Engineer: The target is an iron-sulfur cluster loop protein from Brachyspira intermedia, possibly just one domain of it. The site spans several helices and loops, with both acidic and hydrophobic side chains.

The target sequence: MDKRLELLLNKTEELFKNMKEVHFLYNKDGNTFLNKLEEYPHAFVLGCLMDVQMGSEKAWIIPYKIYKDLGHFDIYKLKDKGLNYYKDFFNNNGLHRFKNKKPEAFYDAIERIIKYYDGDASKIWENKPSSFLVVARFLEFKGCGQKVSSMATNILANQFKIEMSDYSSIDISADVHVIRVMYRLGFIEFERYNQL

The starting nanobody: QVQLVESGGGSVQPGESLRLSCQASGRIFSRLRMAWYRQAPGKQRELVARIGHEGITSYGDSAWGRFTISRDNTRNTVYLQMTSLNVEDTAVYYCNGRLYRFRFGRGSDEYWGRGTQVTVSS

The two are predicted to dock like this:
Amino acid sequence: MDKRLELLLNKTEELFKNMKEVHFLYNKDGNTFLNKLEEYPHAFVLGCLMDVQMGSEKAWIIPYKIYKDLGHFDIYKLKDKGLNYYKDFFNNNGLHRFKNKKPEAFYDAIERIIKYYDGDASKIWENKPSSFLVVARFLEFKGCGQKVSSMATNILANQFKIEMSDYSSIDISADVHVIRVMYRLGFIEFERYNQL
Amino acid sequence: QVQLVESGGGSVQPGESLRLSCQASGRIFSRLRMAWYRQAPGKQRELVARIGHEGITSYGDSAWGRFTISRDNTRNTVYLQMTSLNVEDTAVYYCNGRLYRFRFGRGSDEYWGRGTQVTVSS
Repeated sequence: MDKRLELLLNKTEELFKNMKEVHFLYNKDGNTFLNKLEEYPHAFVLGCLMDVQMGSEKAWIIPYKIYKDLGHFDIYKLKDKGLNYYKDFFNNNGLHRFKNKKPEAFYDAIERIIKYYDGDASKIWENKPSSFLVVARFLEFKGCGQKVSSMATNILANQFKIEMSDYSSIDISADVHVIRVMYRLGFIEFERYNQL
Repeated sequence: QVQLVESGGGSVQPGESLRLSCQASGRIFSRLRMAWYRQAPGKQRELVARIGHEGITSYGDSAWGRFTISRDNTRNTVYLQMTSLNVEDTAVYYCNGRLYRFRFGRGSDEYWGRGTQVTVSS
């Protein structure tokens, strides 16, 4: 058993090394950073939240720029910086138009990952969840609507190859209020909802 | 299956140090993200420290500036060096290991030790 698991992991690692990175950015170092899904899963989540009305390159580079500014991306230390650091960061990086909403969403996401995911954003997609559950989990982040939640789930499933128990909610638009209510009522199983 | 066995717990006085060890079975230790959690009586289990397979560390609020996590892949062991202990550090300390397999389809496997008691009292 243990030898078989080791062999499987070695083979999987070889396949992963031969895969192209998921493309988010033309900045090579920033793109590699976003691909560190095991070490910095919150970078992907935070990048998703920024990809609204900002342009893809401007949005996805933000976590990497913060990493470069701080010299780390430890989620507990990110929380300790406080909201005003993020407001100042957005202001100082030419993001005046979004100076309160985006830094508030960024900081609220950090707090939510700590509170509900034990500081590990990969728990949003762990253990072969239904695609509906992943979408619902993303919808719980401030500023995260149906489009962003579906995009995030699609990238996880189709590009990062995260296994899910189904893929029906990636391509199907659902009323965000319905999804939020069902999630907050304690994960009513939506197998019938996902049967399309 | 990975089995995790903690050791190094015990009773100490405030201000003293302890070093916890967690020995892992099996051939995949170097691929695990390792962590220490603790649970005091009547409280929720909380993260103390985390160390990835590549050595990147993260520390929960409870460990701030006093605890250090490290790993020795040749001995299949993760350590928690605790210094400046106080009464609030009294808890059962649990070793945790997590194997991320969710890429290329399998989800993640998580492993827990049975815990070791740390008691800080005068």

Analyst: All the structures and outcomes here come from computation, not measurement. Numbering runs sequentially along each chain, with no antibody scheme, and every change is to the binder.

Engineer: Do I56V, Y100F and G105L together hurt binding?

Analyst: No, they are predicted to help, and this candidate becomes the working design. In CDR2, V56 keeps isoleucine's contact with target E39 and adds Y40. In CDR3, F100 stays against target E38 but, without the hydroxyl, gives up hydrogen bonds to D120 and S122. L105, like the glycine before it, only skims the target. No single change can take the credit.

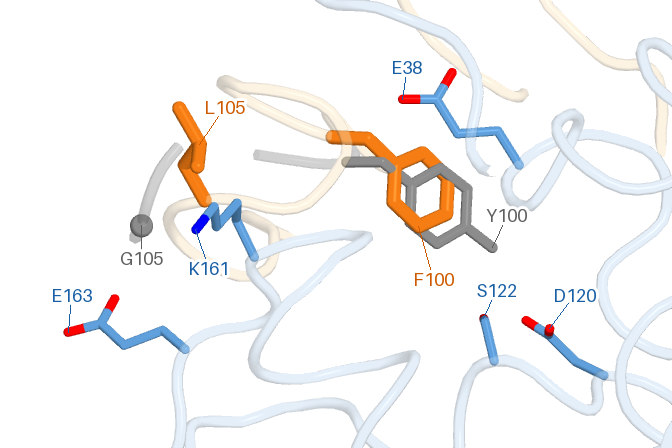
Y100F and G105L near target E38, D120, S122, K161 and E163, with old side chains gray, new ones orange and target residues blue. The close-ups each come from a single predicted structure, whose polar contacts are dashed; the description keeps to bonds found in a majority of the models.

Engineer: Would F104Y be a step backward?

Analyst: No, the prediction is more like standing still, so F104 stays. This CDR3 ring rests against target F16, and tyrosine also reaches F160. The hydroxyl seems tolerated but finds no hydrogen bond.

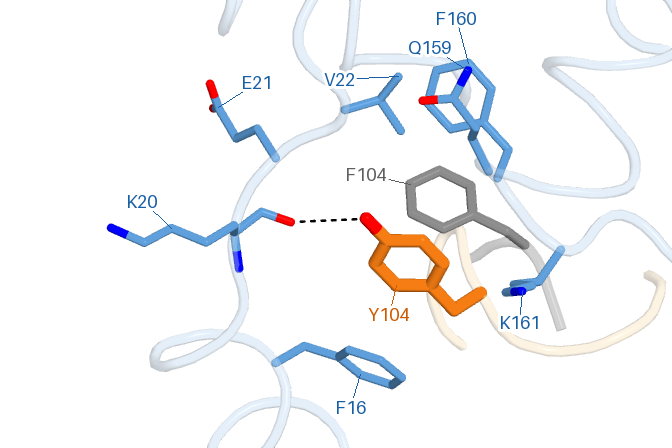
F104Y with target F16, F160 and their neighbours.

Engineer: Would ordering R31A with Y59F give me a better binder?

Analyst: No, a far worse one is expected, and the candidate has no reliable docking position. In CDR1, R31 lies along target L9, hydrogen-bonds to N10 and forms a salt bridge with E13, a reach alanine cannot match. Binder Y59 bonds to target D74 through its backbone, which phenylalanine retains, so I suspect the lost arginine more.

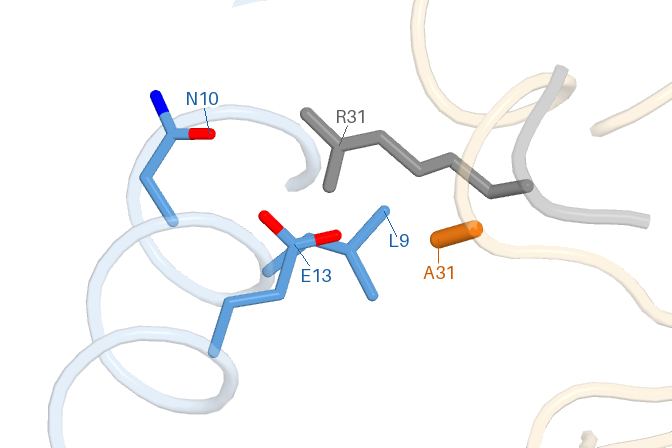
R31A beside target L9, N10 and E13.

Engineer: Do H53R and S58T make this a weaker binder?

Analyst: No, a stronger one by prediction, and both CDR2 changes are carried forward. H53 only grazes target E38 and E39, whereas the longer, positively charged arginine forms salt bridges with E13 and E38. T58 trades serine's hydrogen bond to target D74 for packing against D74 and Y76, plausibly helped by its extra methyl group.

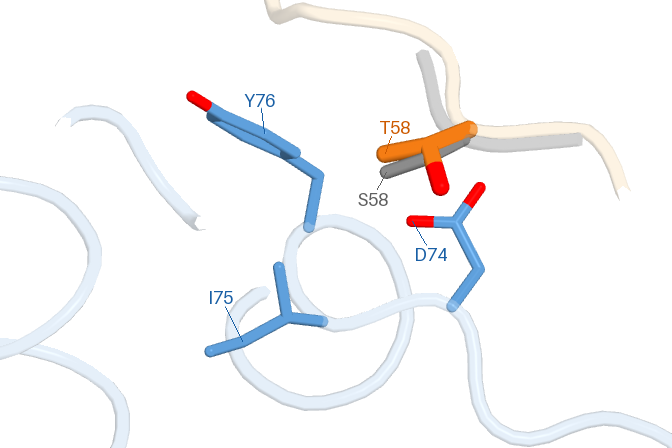
S58T next to target D74, I75 and Y76.

Engineer: How would you characterise the impact of F100K and R106H on the bound state?

Analyst: The modelled bound state is greatly destabilised, with no trustworthy placement. Lysine removes the ring resting against target E38, while histidine replaces a CDR3 arginine close to the like-charged target K128. Both look reasonable on charge alone, so the contacts leave the loss unexplained.

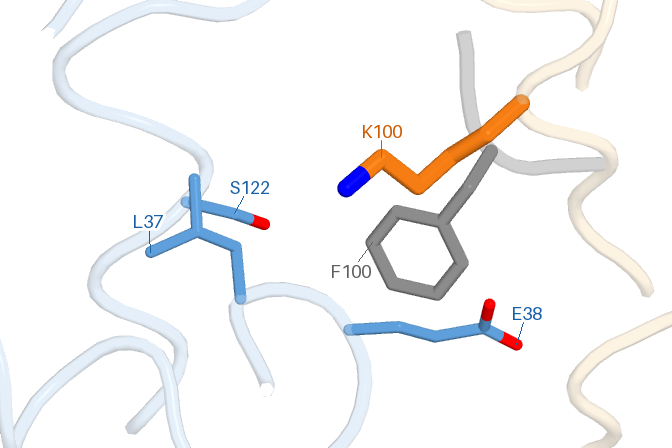
F100K laid onto the earlier design's pose, near target L37, E38 and S122.

Engineer: Can R53G be regarded as beneficial for engaging the target?

Analyst: No, it is predicted to be detrimental, so R53 stays. Glycine loses the salt bridges to target E13 and E38 and makes no lasting contact. Since this change comes alone, it supports the value of arginine here, probably for its charge and reach.

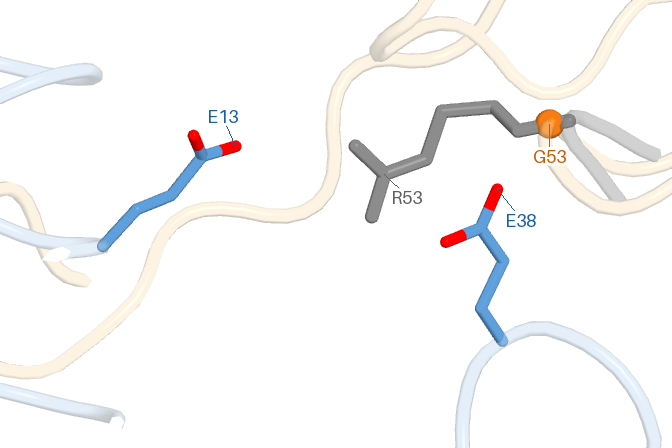
R53G with target E13 and E38.

Engineer: Do T57V, R98V and L99I hurt binding?

Analyst: Yes, computed binding suffers. In CDR3, R98 forms salt bridges with target D120 and E126 and a hydrogen bond with S122, all of which valine loses. I99 keeps leucine's contact with target L9, and CDR2 position 57 remains marginal to target D74. The arginine is the likeliest cause, though it is not isolated.

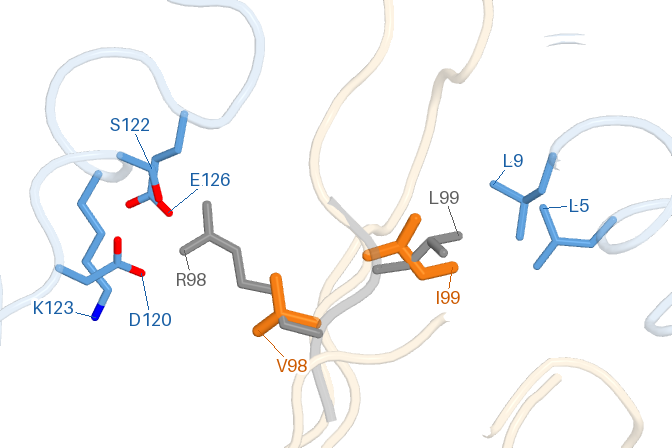
R98V and L99I among target L5, L9, D120, S122 and E126.

Engineer: Would R31G with R103P be a step backward?

Analyst: Yes, predicted binding worsens sharply. Glycine gives up R31's hold on target L9, N10 and E13. In CDR3, R103 only brushes target K161 to E163 in this working design. Proline touches target F16 instead, but also restricts the backbone, so either change could be costly.

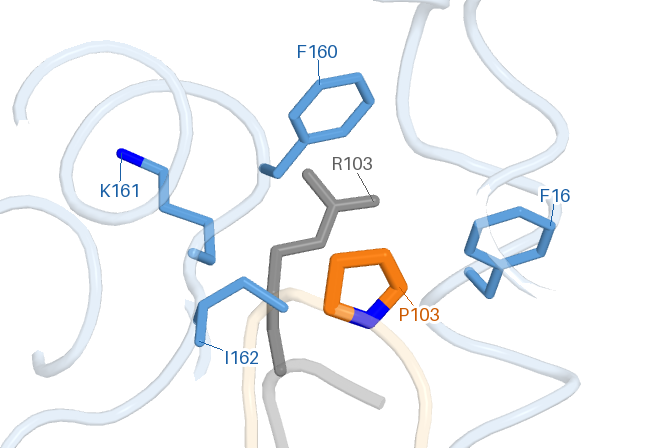
R103P near target F16, F160, K161 and I162, with the old binder laid onto the new pose.

Engineer: Would ordering G26R with T57S give me a better binder?

Analyst: No, a worse one is predicted. G26 in CDR1 skims target D2, and arginine gains no stable contact there despite the opposite charge. S57 is as peripheral to target D74 as threonine. The contacts don't account for the drop, though loop shape might.

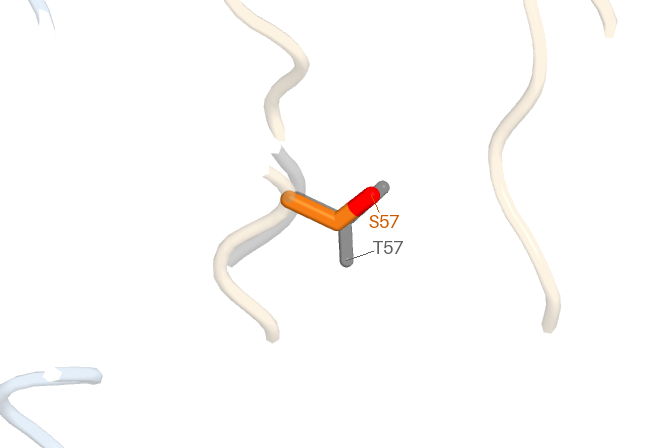
T57S, with no target residue close enough to be drawn.

Engineer: Does E54L make this a weaker binder?

Analyst: No, modelled binding is about the same, and E54 stays. This CDR2 glutamate sits near the like-charged target E39, and leucine replaces that pairing with packing. Small contact gains and losses elsewhere may leave no net benefit.

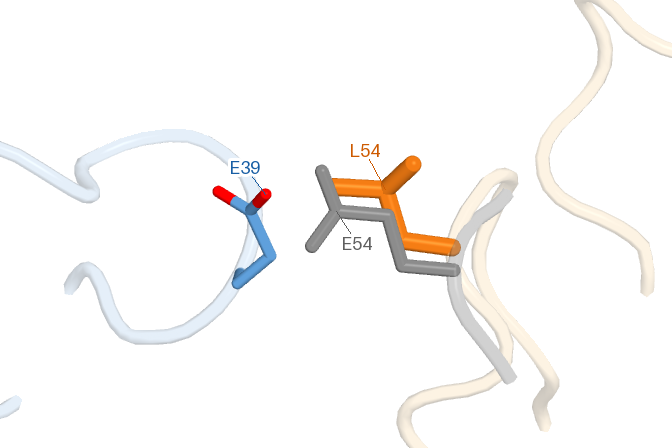
E54L beside target E39.

Engineer: What is the impact of G26Y and F100I on the bound state?

Analyst: It is predicted to be destabilised. Y26 reaches target M1 where glycine grazes D2, and I100 still touches target E38, but binder R31 loses its packing against target L9. Glycine's flexibility or the ring at 100 may matter, and this pair cannot separate them.

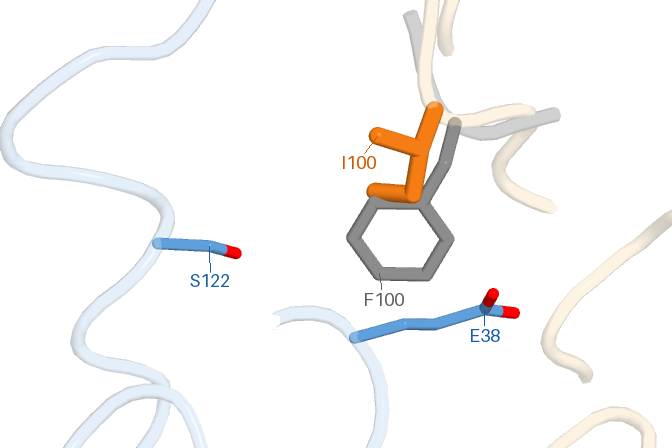
F100I near target E38 and S122.

Engineer: Can S108A be regarded as beneficial?

Analyst: Yes, the prediction is favorable, and it joins the working design. This CDR3 serine has no persistent target contact, whereas A108 hydrogen-bonds to target N127 through its backbone. A methyl group cannot make that bond, so I infer that alanine helps indirectly, by altering how the loop sits.

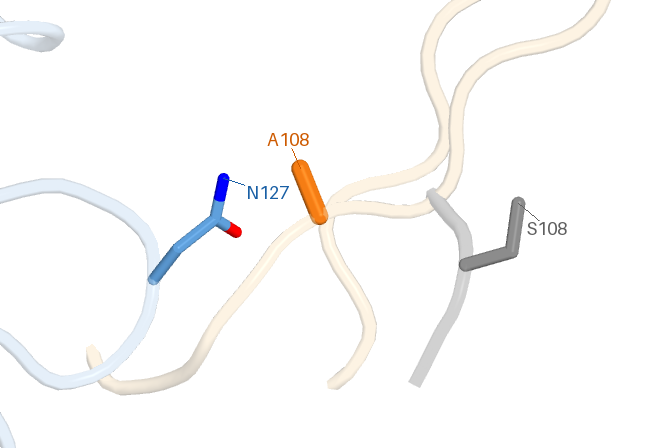
S108A beside target N127, with the old binder laid onto the new pose.

Engineer: Do I28F and F104Y together hurt binding?

Analyst: No, they are expected to help, and both are kept. In CDR1, the larger F28 retains isoleucine's contacts with target L5, E6 and L9 and adds D2. F104 by now lies among target F16, L37, F160 and I162, a hydrophobic patch suited to a ring, and tyrosine adds E38. F104Y alone is neutral in the earlier design, which points toward F28, but the surroundings differ, so the credit is uncertain.

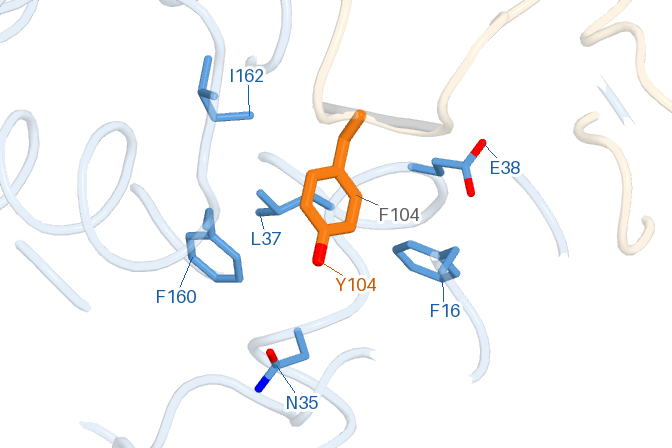
F104Y among target F16, L37, E38, F160 and I162.

Engineer: Would F28L with F102Y be a step backward?

Analyst: Yes, a large one in the prediction. L28 loses contact with target L9. In CDR3, F102 sits against target T12, L15 and F16, and tyrosine loses L15, perhaps because a hydroxyl suits that greasy spot poorly. The binder also shifts, and its R103 loses the salt bridges it has in the working design with target E13 and E38.

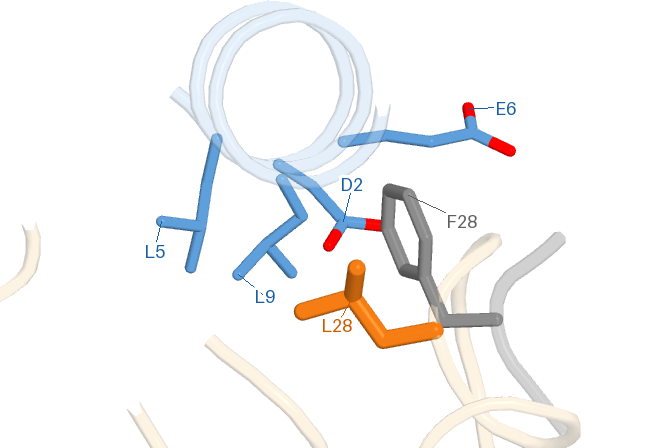
F28L against target D2, L5, E6 and L9.

Engineer: Would ordering R27N, F100R and R103V give me a better binder?

Analyst: No, the computed result is far worse. In CDR1, N27 loses arginine's salt bridge to target E6. V103 still touches target F16 but cannot pair with E13 or E38. R100 comes against target E38, which phenylalanine now only grazes, yet forms no salt bridge. Binder F102 also slips off target T12 and L15, so the damage seems to spread along CDR3.

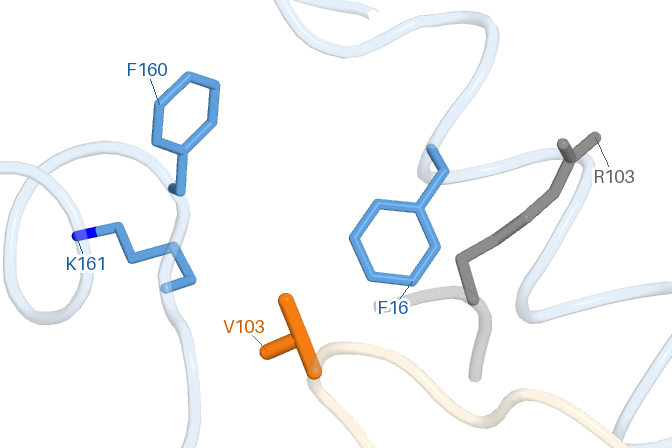
R103V near target F16, F160 and K161, with the old binder laid onto the new pose.

Engineer: Do R27H, T58E and R103V make this a weaker binder?

Analyst: Yes, much weaker by prediction, with no dependable bound arrangement. The changes remove arginines paired with target E6, E13 and E38, and put a negative charge where T58 meets target D74 and Y76. All three plausibly work against this acidic surface.

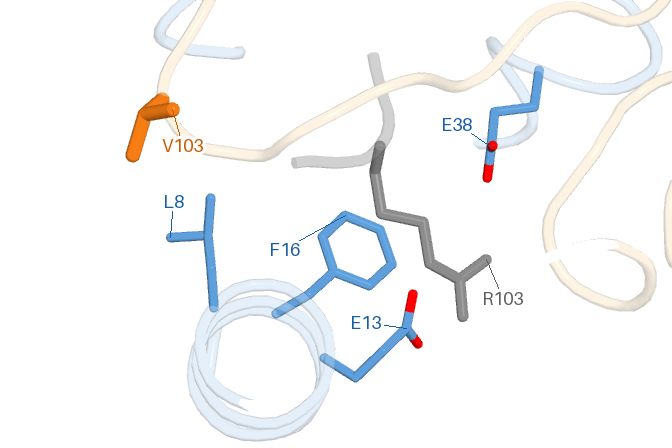
R103V laid onto the earlier design's pose, near target L8, E13, F16 and E38.

Engineer: How do R31L, T57Y and T58L affect the bound state?

Analyst: It is severely destabilised in the model, and the binder's position is unresolved. Leucine cannot reproduce R31's hydrogen bonds to target N10 and the backbone of L9. Y57 and L58 add bulk near target D74, where threonine 57 makes only slight contact and threonine 58 sits against D74 and Y76. Lost bonds and crowding are both possible causes.

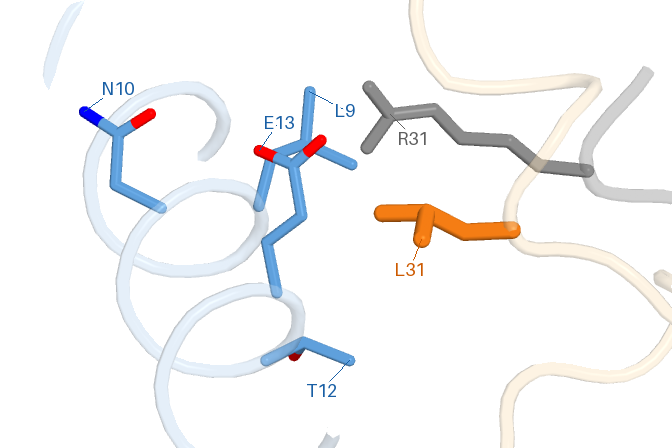
R31L beside target L9, N10, T12 and E13.

Engineer: Can L99F with Y104N be regarded as beneficial?

Analyst: No, it is predicted to be highly detrimental. F99 makes firmer contact with target L9 than leucine does, but the small, polar N104 abandons target F16, L37, E38, F160 and I162. Binder F102 also leaves target L15 and F16. Losing the ring at 104 is the likelier explanation.

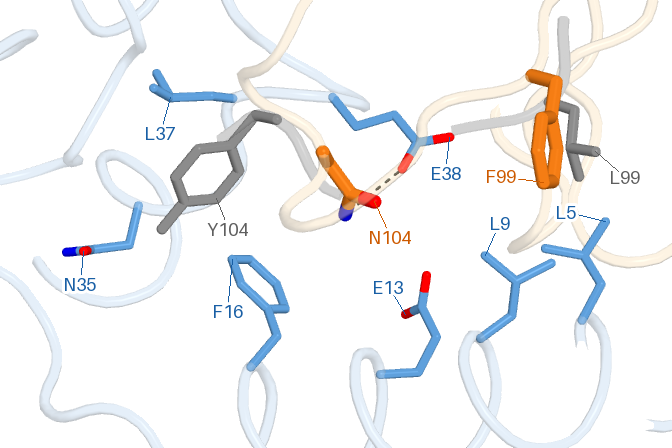
Y104N and L99F with target L5, L9, F16, L37 and E38.

Engineer: Which design comes out best overall?

Analyst: The one carrying I28F, H53R, I56V, S58T, Y100F, F104Y, G105L and S108A. It is predicted to bind far better than the start, with a confidently modelled interface.

Its sequence: QVQLVESGGGSVQPGESLRLSCQASGRFFSRLRMAWYRQAPGKQRELVARIGREGVTTYGDSAWGRFTISRDNTRNTVYLQMTSLNVEDTAVYYCNGRLFRFRYLRGADEYWGRGTQVTVSS

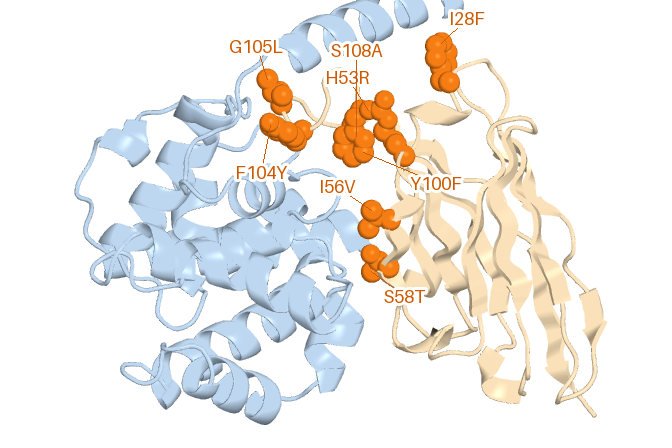
The whole final complex, with the target pale blue, the binder pale orange and side chains that differ from the start as orange spheres.

Engineer: So what does this target want from a binder?

Analyst: The predictions favor arginines facing its acidic and polar residues: binder R53 and R103 at target E13 and E38, R27 at E6, R98 at E126, and R31 at L9 and N10. Only R53 is tested alone. They also favor aromatic rings on its hydrophobic patches: binder F28 over target L5 and L9, F102 against L15 and F16, and tyrosine or phenylalanine at 104 among F16, L37, F160 and I162. Compact side chains suit binder positions 56, 58 and 108.

They disfavor stripping out those arginines, shrinking those rings, replacing binder G26 or F100, and putting bulk or negative charge near target D74, though most of that evidence comes from combined changes. Positive charge appears useful where it reaches a partner, and adding it at binder position 26 or 100 brings no predicted gain in these candidates.